# Sequence edits to a minibinder against a glyoxalase-related protein

The target is a glyoxalase-related protein domain-containing protein from Alphaproteobacteria: MINQDLTASNLKQQATRLRKFLATKNIEIGHSLALEAIANQHGYRDWNVLCSKLEPEEPTWPEIGKRVSGTYLGHAFTGIVHSVHVSKQPNIRRYTFLFDKPVDVVKSDKFTNLRRRISLDLNADLISVNTKGVIDNLLILDR

The starting binder has 64 residues: NEYKELAKKAKKILDKLSGNVEYSSYRDPKGPGKYYSYYNPERDYWWKVHEKYLDDLIEYLKNQ

Modelled complex:
Amino acid sequence: MINQDLTASNLKQQATRLRKFLATKNIEIGHSLALEAIANQHGYRDWNVLCSKLEPEEPTWPEIGKRVSGTYLGHAFTGIVHSVHVSKQPNIRRYTFLFDKPVDVVKSDKFTNLRRRISLDLNADLISVNTKGVIDNLLILDR
Amino acid sequence: NEYKELAKKAKKILDKLSGNVEYSSYRDPKGPGKYYSYYNPERDYWWKVHEKYLDDLIEYLKNQ
């Protein structure tokens, strides 16, 4: 069995979550440093060494109707793929998700902002990107 | 009254930020006053706030 926790896609998502968490603590790190930290956590000297030990993986795009889970603005969710739109950029697709439960995306005891449907662009690692194709960490799908 | 004016102010800000929202109010089941709910039908999301916190919501929205 291939260790599904040790795929390049999953490890890149761990690095993205690390960067996001550290940013909430006012600690900015680069993408390369986050990957190196993940590699060291798994007992490898750097990201290139860790990648050399991983099985090759095929990119998979969840289809309409598939049940998915992940994080949105740091909040865990489950839901379904409501729609998928392909673009001229072959490694970016626009997804709309319908959450099983609305997600409260503000940290306040005075008011709430509940979202049930969200549309955004995902790269092939199933991490959201901005209009320039740069990872923005708004949504991360679990594989 | 004063909370109704604040609720209209919050609606105007939300309309500019995310598109036309619909709003309504309902009685607080646990105390005095009303809750206001702002619903965006295009994006299927809600803001909910007790009237006594409408000022806080407005300030938050201005800093977005």

The binder's third strand pairs with the backbone of target Thr112 and Leu114. Binder Trp46 rests against target Pro102, Leu114 and Arg116, while binder Trp47, Val49, Leu57 and Tyr60 gather around a hydrophobic patch formed by target Val106 and Phe111. Target Lys110, Arg115, Arg116 and Arg117 give the site positive charge.

All structures and effects on binding are computed, not measured. Each candidate is made from, and compared with, the best design so far, called the working design.

1. With Val49 to Leu, Asp56 to Asn and Tyr60 to His in place, predicted binding falls sharply. Originally, Val49 and Tyr60 touch target Phe111, and Asp56 forms a salt bridge with target Lys110. The candidate cannot be placed reliably on the target. Losing the charge pair or disturbing the hydrophobic cluster could each contribute.

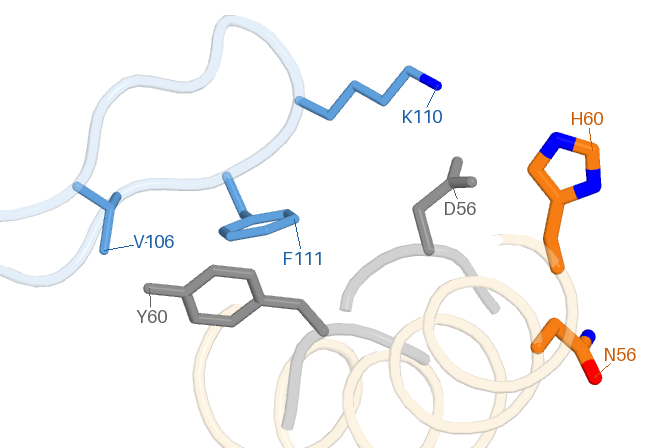
Binder edits Tyr60 to His and Asp56 to Asn are overlaid on the earlier pose, with old side chains gray, new ones orange, and target Val106, Lys110 and Phe111 blue. The close-ups each come from a single predicted structure, whose polar contacts are dashed; the text goes by what most predictions agree on, which may be fewer bonds.

2. Introducing Trp46 to Tyr, Lys48 to Glu and Tyr60 to Ala greatly decreases predicted affinity. Trp46 and Lys48 both lie against target Leu114 beforehand, and Tyr60 covers target Val106 and Phe111. No dependable bound arrangement emerges, perhaps because two aromatic contacts shrink at once, although the charge reversal may also matter.

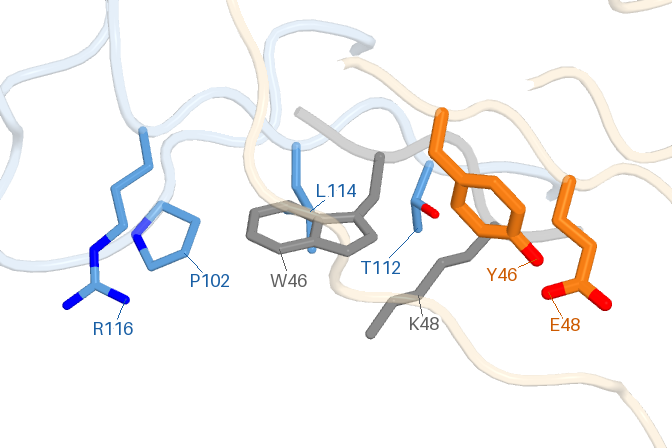
Trp46 to Tyr and Lys48 to Glu appear beside target Pro102, Thr112, Leu114 and Arg116.

3. If Gly31 is changed to Val, the binder is expected to bind about as strongly. Neither residue makes a lasting target contact from this loop, which apparently has room for a branched side chain. The starting sequence remains the working design.

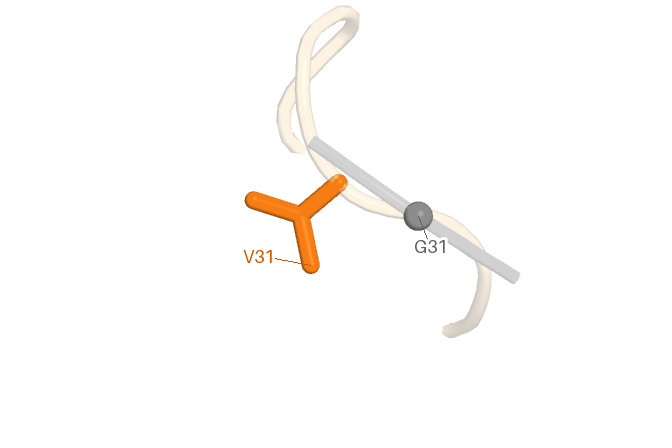
Gly31 to Val is shown with no target residue close enough to draw.

4. Due to Val49 to Phe, Tyr53 to Arg and Leu57 to Ala, the modelled interaction is severely undermined. Val49 and Leu57 originally meet target Phe111, and Tyr53 lies against target Lys110. The new contacts are uncertain, but the edits may distort the fit around the target's ring and bring two positive charges together.

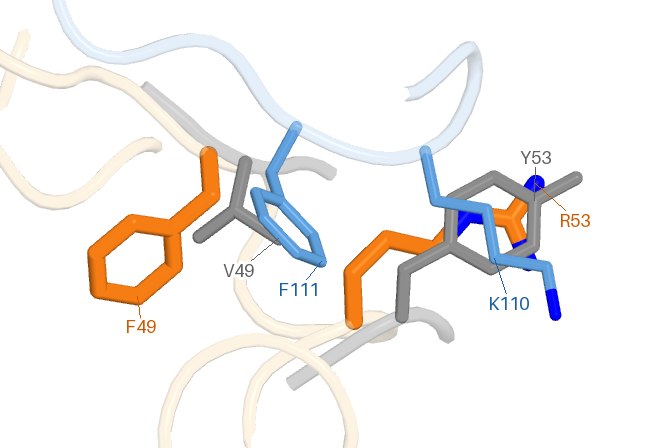
Tyr53 to Arg and Val49 to Phe are overlaid on the earlier pose near target Lys110 and Phe111.

5. With Asp56 to Thr and Tyr60 to Leu in place, computed binding drops steeply. Both sit on the second helix, where Thr cannot retain the salt bridge to target Lys110 and Leu offers no ring to target Val106 and Phe111. Either loss could be responsible, and the candidate's position on the target is unresolved.

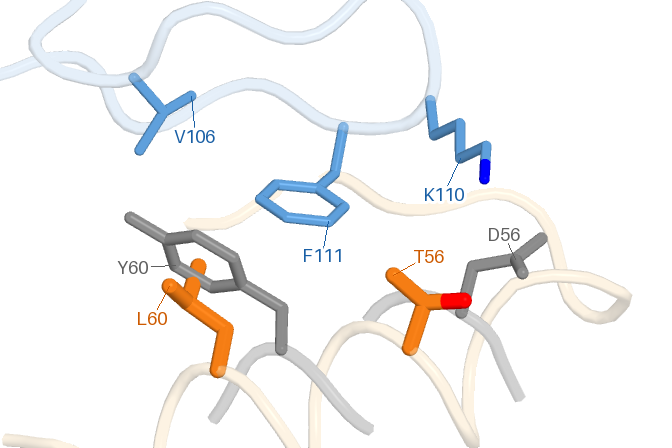
Asp56 to Thr and Tyr60 to Leu appear with target Val106, Lys110 and Phe111.

6. Introducing Tyr45 to Glu and Lys48 to Ile increases predicted affinity. On the third strand, Tyr45 only rests against target Arg115, whereas Glu45 adds a salt bridge to it and a hydrogen bond to target Asn113. Ile48 keeps the backbone bond to target Thr112 but loses contact with target Leu114. Better charge matching probably outweighs both this loss and a new approach of binder Arg43 to the like-charged target Arg115. Both edits enter the working design.

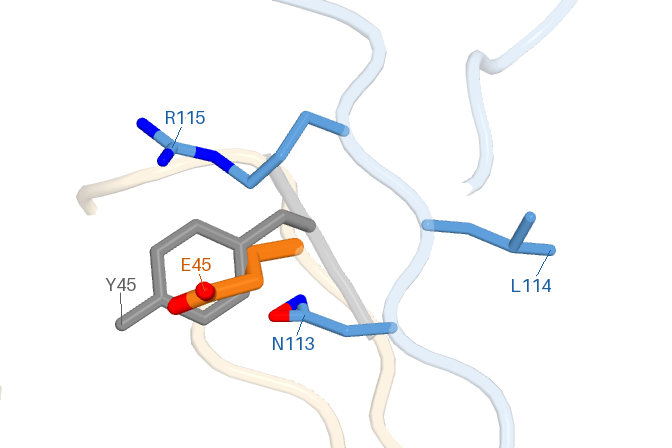
Tyr45 to Glu is shown with target Asn113, Leu114 and Arg115.

7. If the binder receives Trp47 to Ser, Ile48 to Tyr and Leu57 to Trp, it is expected to bind far less strongly. Trp47 previously spans target Val106, Phe111 and Asn113, with binder Leu57 also meeting the phenylalanine. No reliable complex results. Ser probably strips away hydrophobic cover, and the two larger replacements may add crowding.

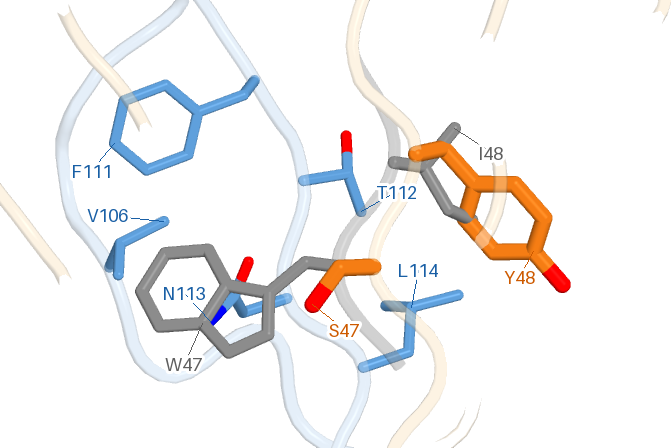
Trp47 to Ser and Ile48 to Tyr appear with target Val106 and Phe111 through Leu114.

8. After the edit Asp44 to Lys, the modelled interaction is essentially undisturbed. In the working design, Asp44 touches target Arg116 and Arg117 and forms a salt bridge with the former. Lys44 loses that bridge but keeps the backbone bond to target Arg116 and reaches target Leu98. Binder Trp46 loses its packing on target Arg116 and gains a hydrogen bond to target Asn113, while binder Arg43 no longer approaches target Arg115. These changes may cancel, and the edit is not kept.

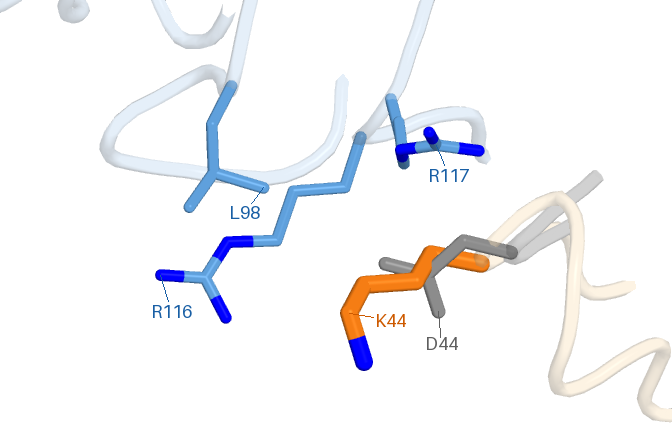
Asp44 to Lys is shown with target Leu98, Arg116 and Arg117.

9. With Asp44 to Glu in place, predicted binding rises. Glu44 retains the backbone bond and forms salt bridges with both target Arg116 and Arg117, probably because its extra methylene extends its reach. Binder Trp46 again bonds to target Asn113 and binder Arg43 again clears target Arg115. Those two shifts also accompany Lys44, so the second bridge is the likelier source of the gain. Glu44 is carried forward.

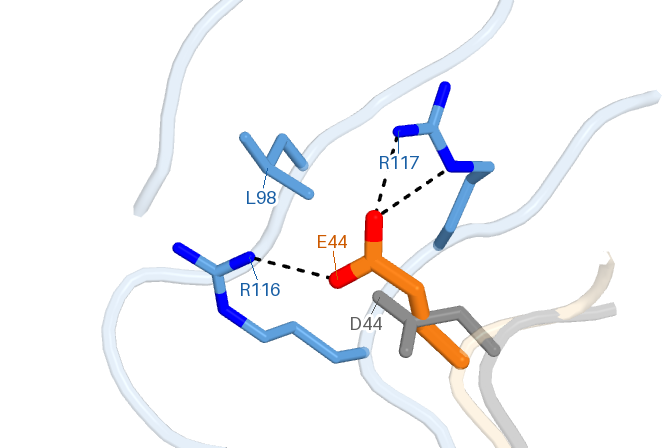
Asp44 to Glu is shown with target Leu98, Arg116 and Arg117.

10. Introducing the loop edits Asn20 to Lys and Arg43 to Leu greatly decreases predicted affinity. Position 20 has no stable target contact in either form, and position 43 only grazes the target's arginines. Elsewhere, binder Lys30 gains contacts with target Asp109 and Lys110, while binder Trp47 loses target Val106. The binder may have shifted, but the contacts do not clearly explain so large a drop.

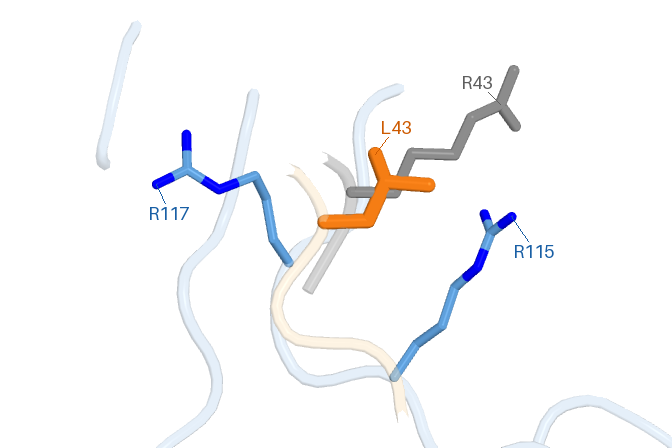
Arg43 to Leu appears near target Arg115 and Arg117.

11. If Ile48 is changed to Ser, the binder is expected to bind about as strongly. The backbone bond to target Thr112 persists, although binder Trp47 loses contact with target Val106. Position 48 therefore seems to contribute mainly through its backbone. The working design keeps Ile48.

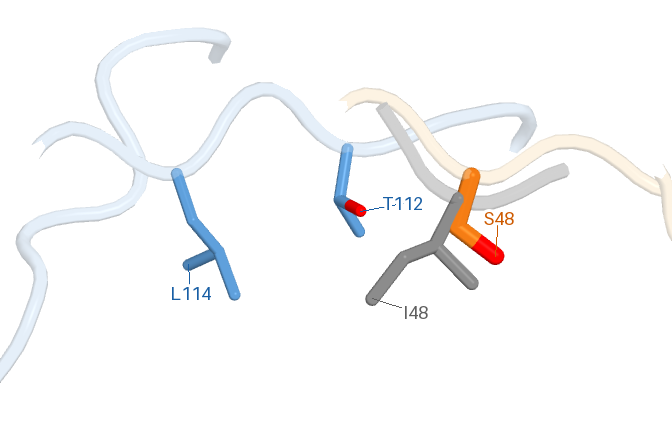
Ile48 to Ser is shown with target Thr112 and Leu114.

12. Due to Glu44 to Lys and Ile48 to Asp, the computed interaction is greatly weakened. Lys cannot replace Glu44's bridges to target Arg116 and Arg117, and the complex is too uncertain to assign new contacts. Since Lys44 is tolerated in candidate 8, Asp48 may share responsibility: aspartate is a poor strand former and could loosen the pairing with target Thr112.

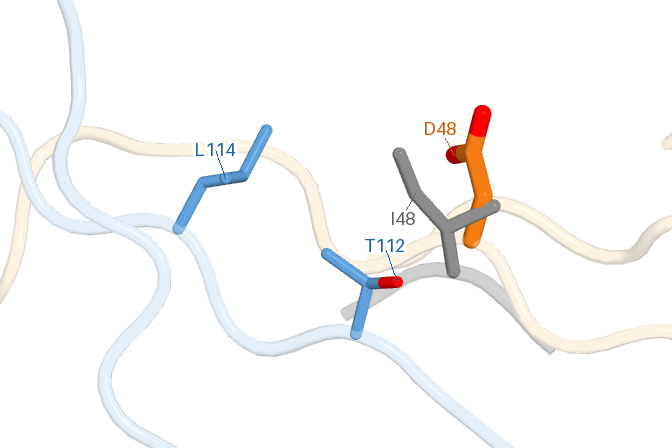
Ile48 to Asp is overlaid on the earlier pose beside target Thr112 and Leu114.

13. With Lys4 to Glu, Arg43 to Leu and Tyr60 to Phe in place, predicted binding stays roughly level. Position 4, on the first helix, makes no persistent target contact, and position 43 still only brushes target Arg117. Phe60 covers target Val106 and Phe111 as Tyr does, suggesting that the hydroxyl is dispensable. Tolerance of Leu43 here also casts suspicion on Lys20 in candidate 10. None of these edits is kept.

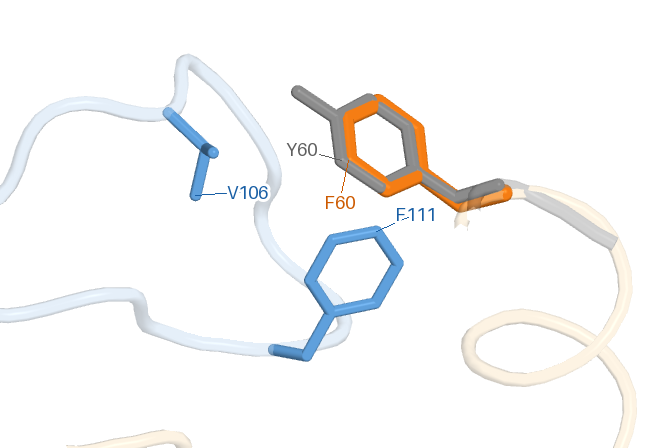
Tyr60 to Phe is shown with target Val106 and Phe111.

14. Introducing Tyr23 to Ala, Ser37 to Val and Tyr38 to Phe increases predicted affinity. These positions on the first and second strands have no sustained target contact before or after, so contacts do not explain the gain. Val favors strand structure and might steady the sheet that presents the third strand, but no edit is tested alone. All three join the working design.

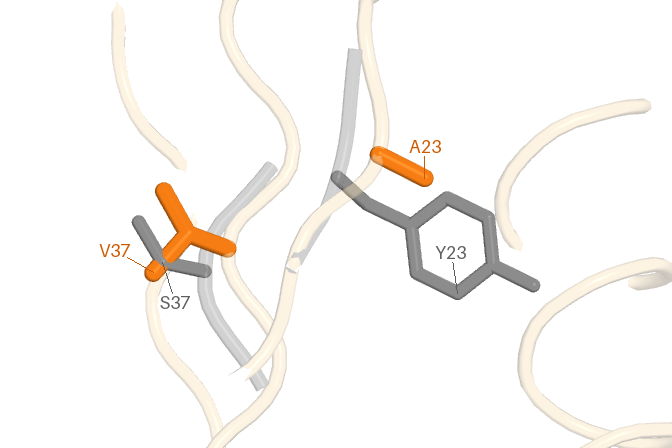
Tyr23 to Ala and Ser37 to Val are shown with no target residue near enough to draw.

15. If the binder receives Glu45 to Tyr and Ile48 to Tyr, it is expected to bind much less strongly. Tyr45 still touches target Arg115 but gives up the salt bridge, and binder positions 45 and 46 both lose hydrogen bonds to target Asn113. Tyr48 gains packing against target Leu114, which apparently cannot make up for these polar contacts.

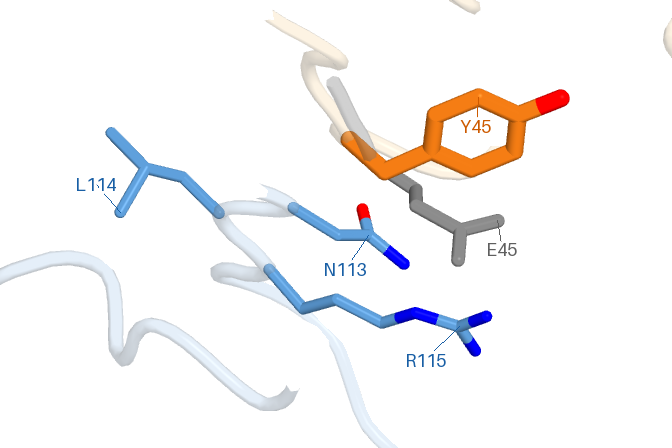
Glu45 to Tyr is shown with target Asn113, Leu114 and Arg115.

16. Due to Arg43 to Lys, Glu45 to Lys and Tyr53 to Phe, the modelled interaction is severely undermined. Positions 43 and 53 keep their contacts, whereas Lys45 replaces the bridge to target Arg115 with a like charge, the most plausible cause. Binder Trp47 and Tyr60 gain hydrogen bonds to target Asn113 as positions 45 and 46 lose theirs. Binder Glu44 and Trp47 also lose packing against target Arg117 and Val106, respectively. The edits are not kept.

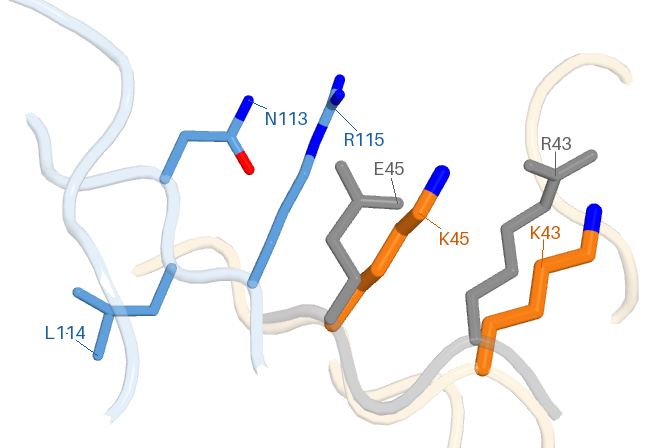
Glu45 to Lys and Arg43 to Lys appear with target Asn113, Leu114 and Arg115.

The best design overall is candidate 14: NEYKELAKKAKKILDKLSGNVEASSYRDPKGPGKYYVFYNPEREEWWIVHEKYLDDLIEYLKNQ

It carries Tyr23 to Ala, Ser37 to Val, Tyr38 to Phe, Asp44 to Glu, Tyr45 to Glu and Lys48 to Ile. Its interface is modelled with confidence, and its predicted binding is far stronger than that of the starting binder.

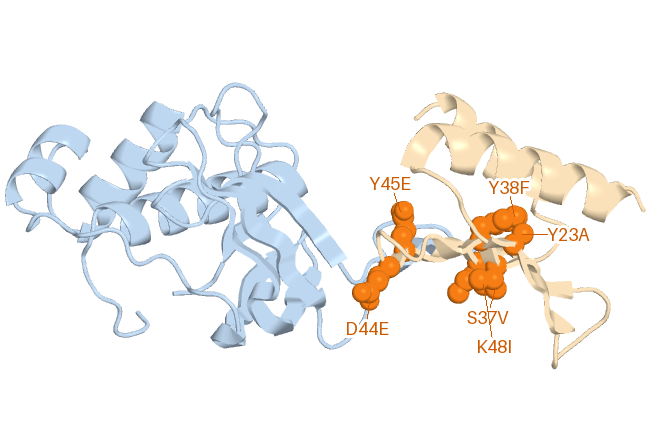
The final complex shows the target in pale blue and the binder in pale orange, with side chains that differ from the start as orange spheres.

Against this target, the predictions favor a binder strand that pairs with the backbone of target Thr112, Leu114 and Arg116, with glutamates at binder positions 44 and 45 facing the three arginines. They favor retaining binder Trp46 against target Pro102 and Leu114, and binder Trp47, Val49, Leu57 and Tyr or Phe at 60 around target Phe111. Binder Asp56 and an aromatic residue at 53 suit target Lys110. Position 48 accepts Ile or Ser, and edits in the supporting strands can help without touching the target.

The predictions disfavor combinations that put positive charge at binder position 45, neutralize Asp56 or reshape the hydrophobic cluster, although those edits are never tested singly. Negative charge appears useful where it meets a positive partner, and both candidates with an acidic residue at position 48 are predicted to bind far more weakly.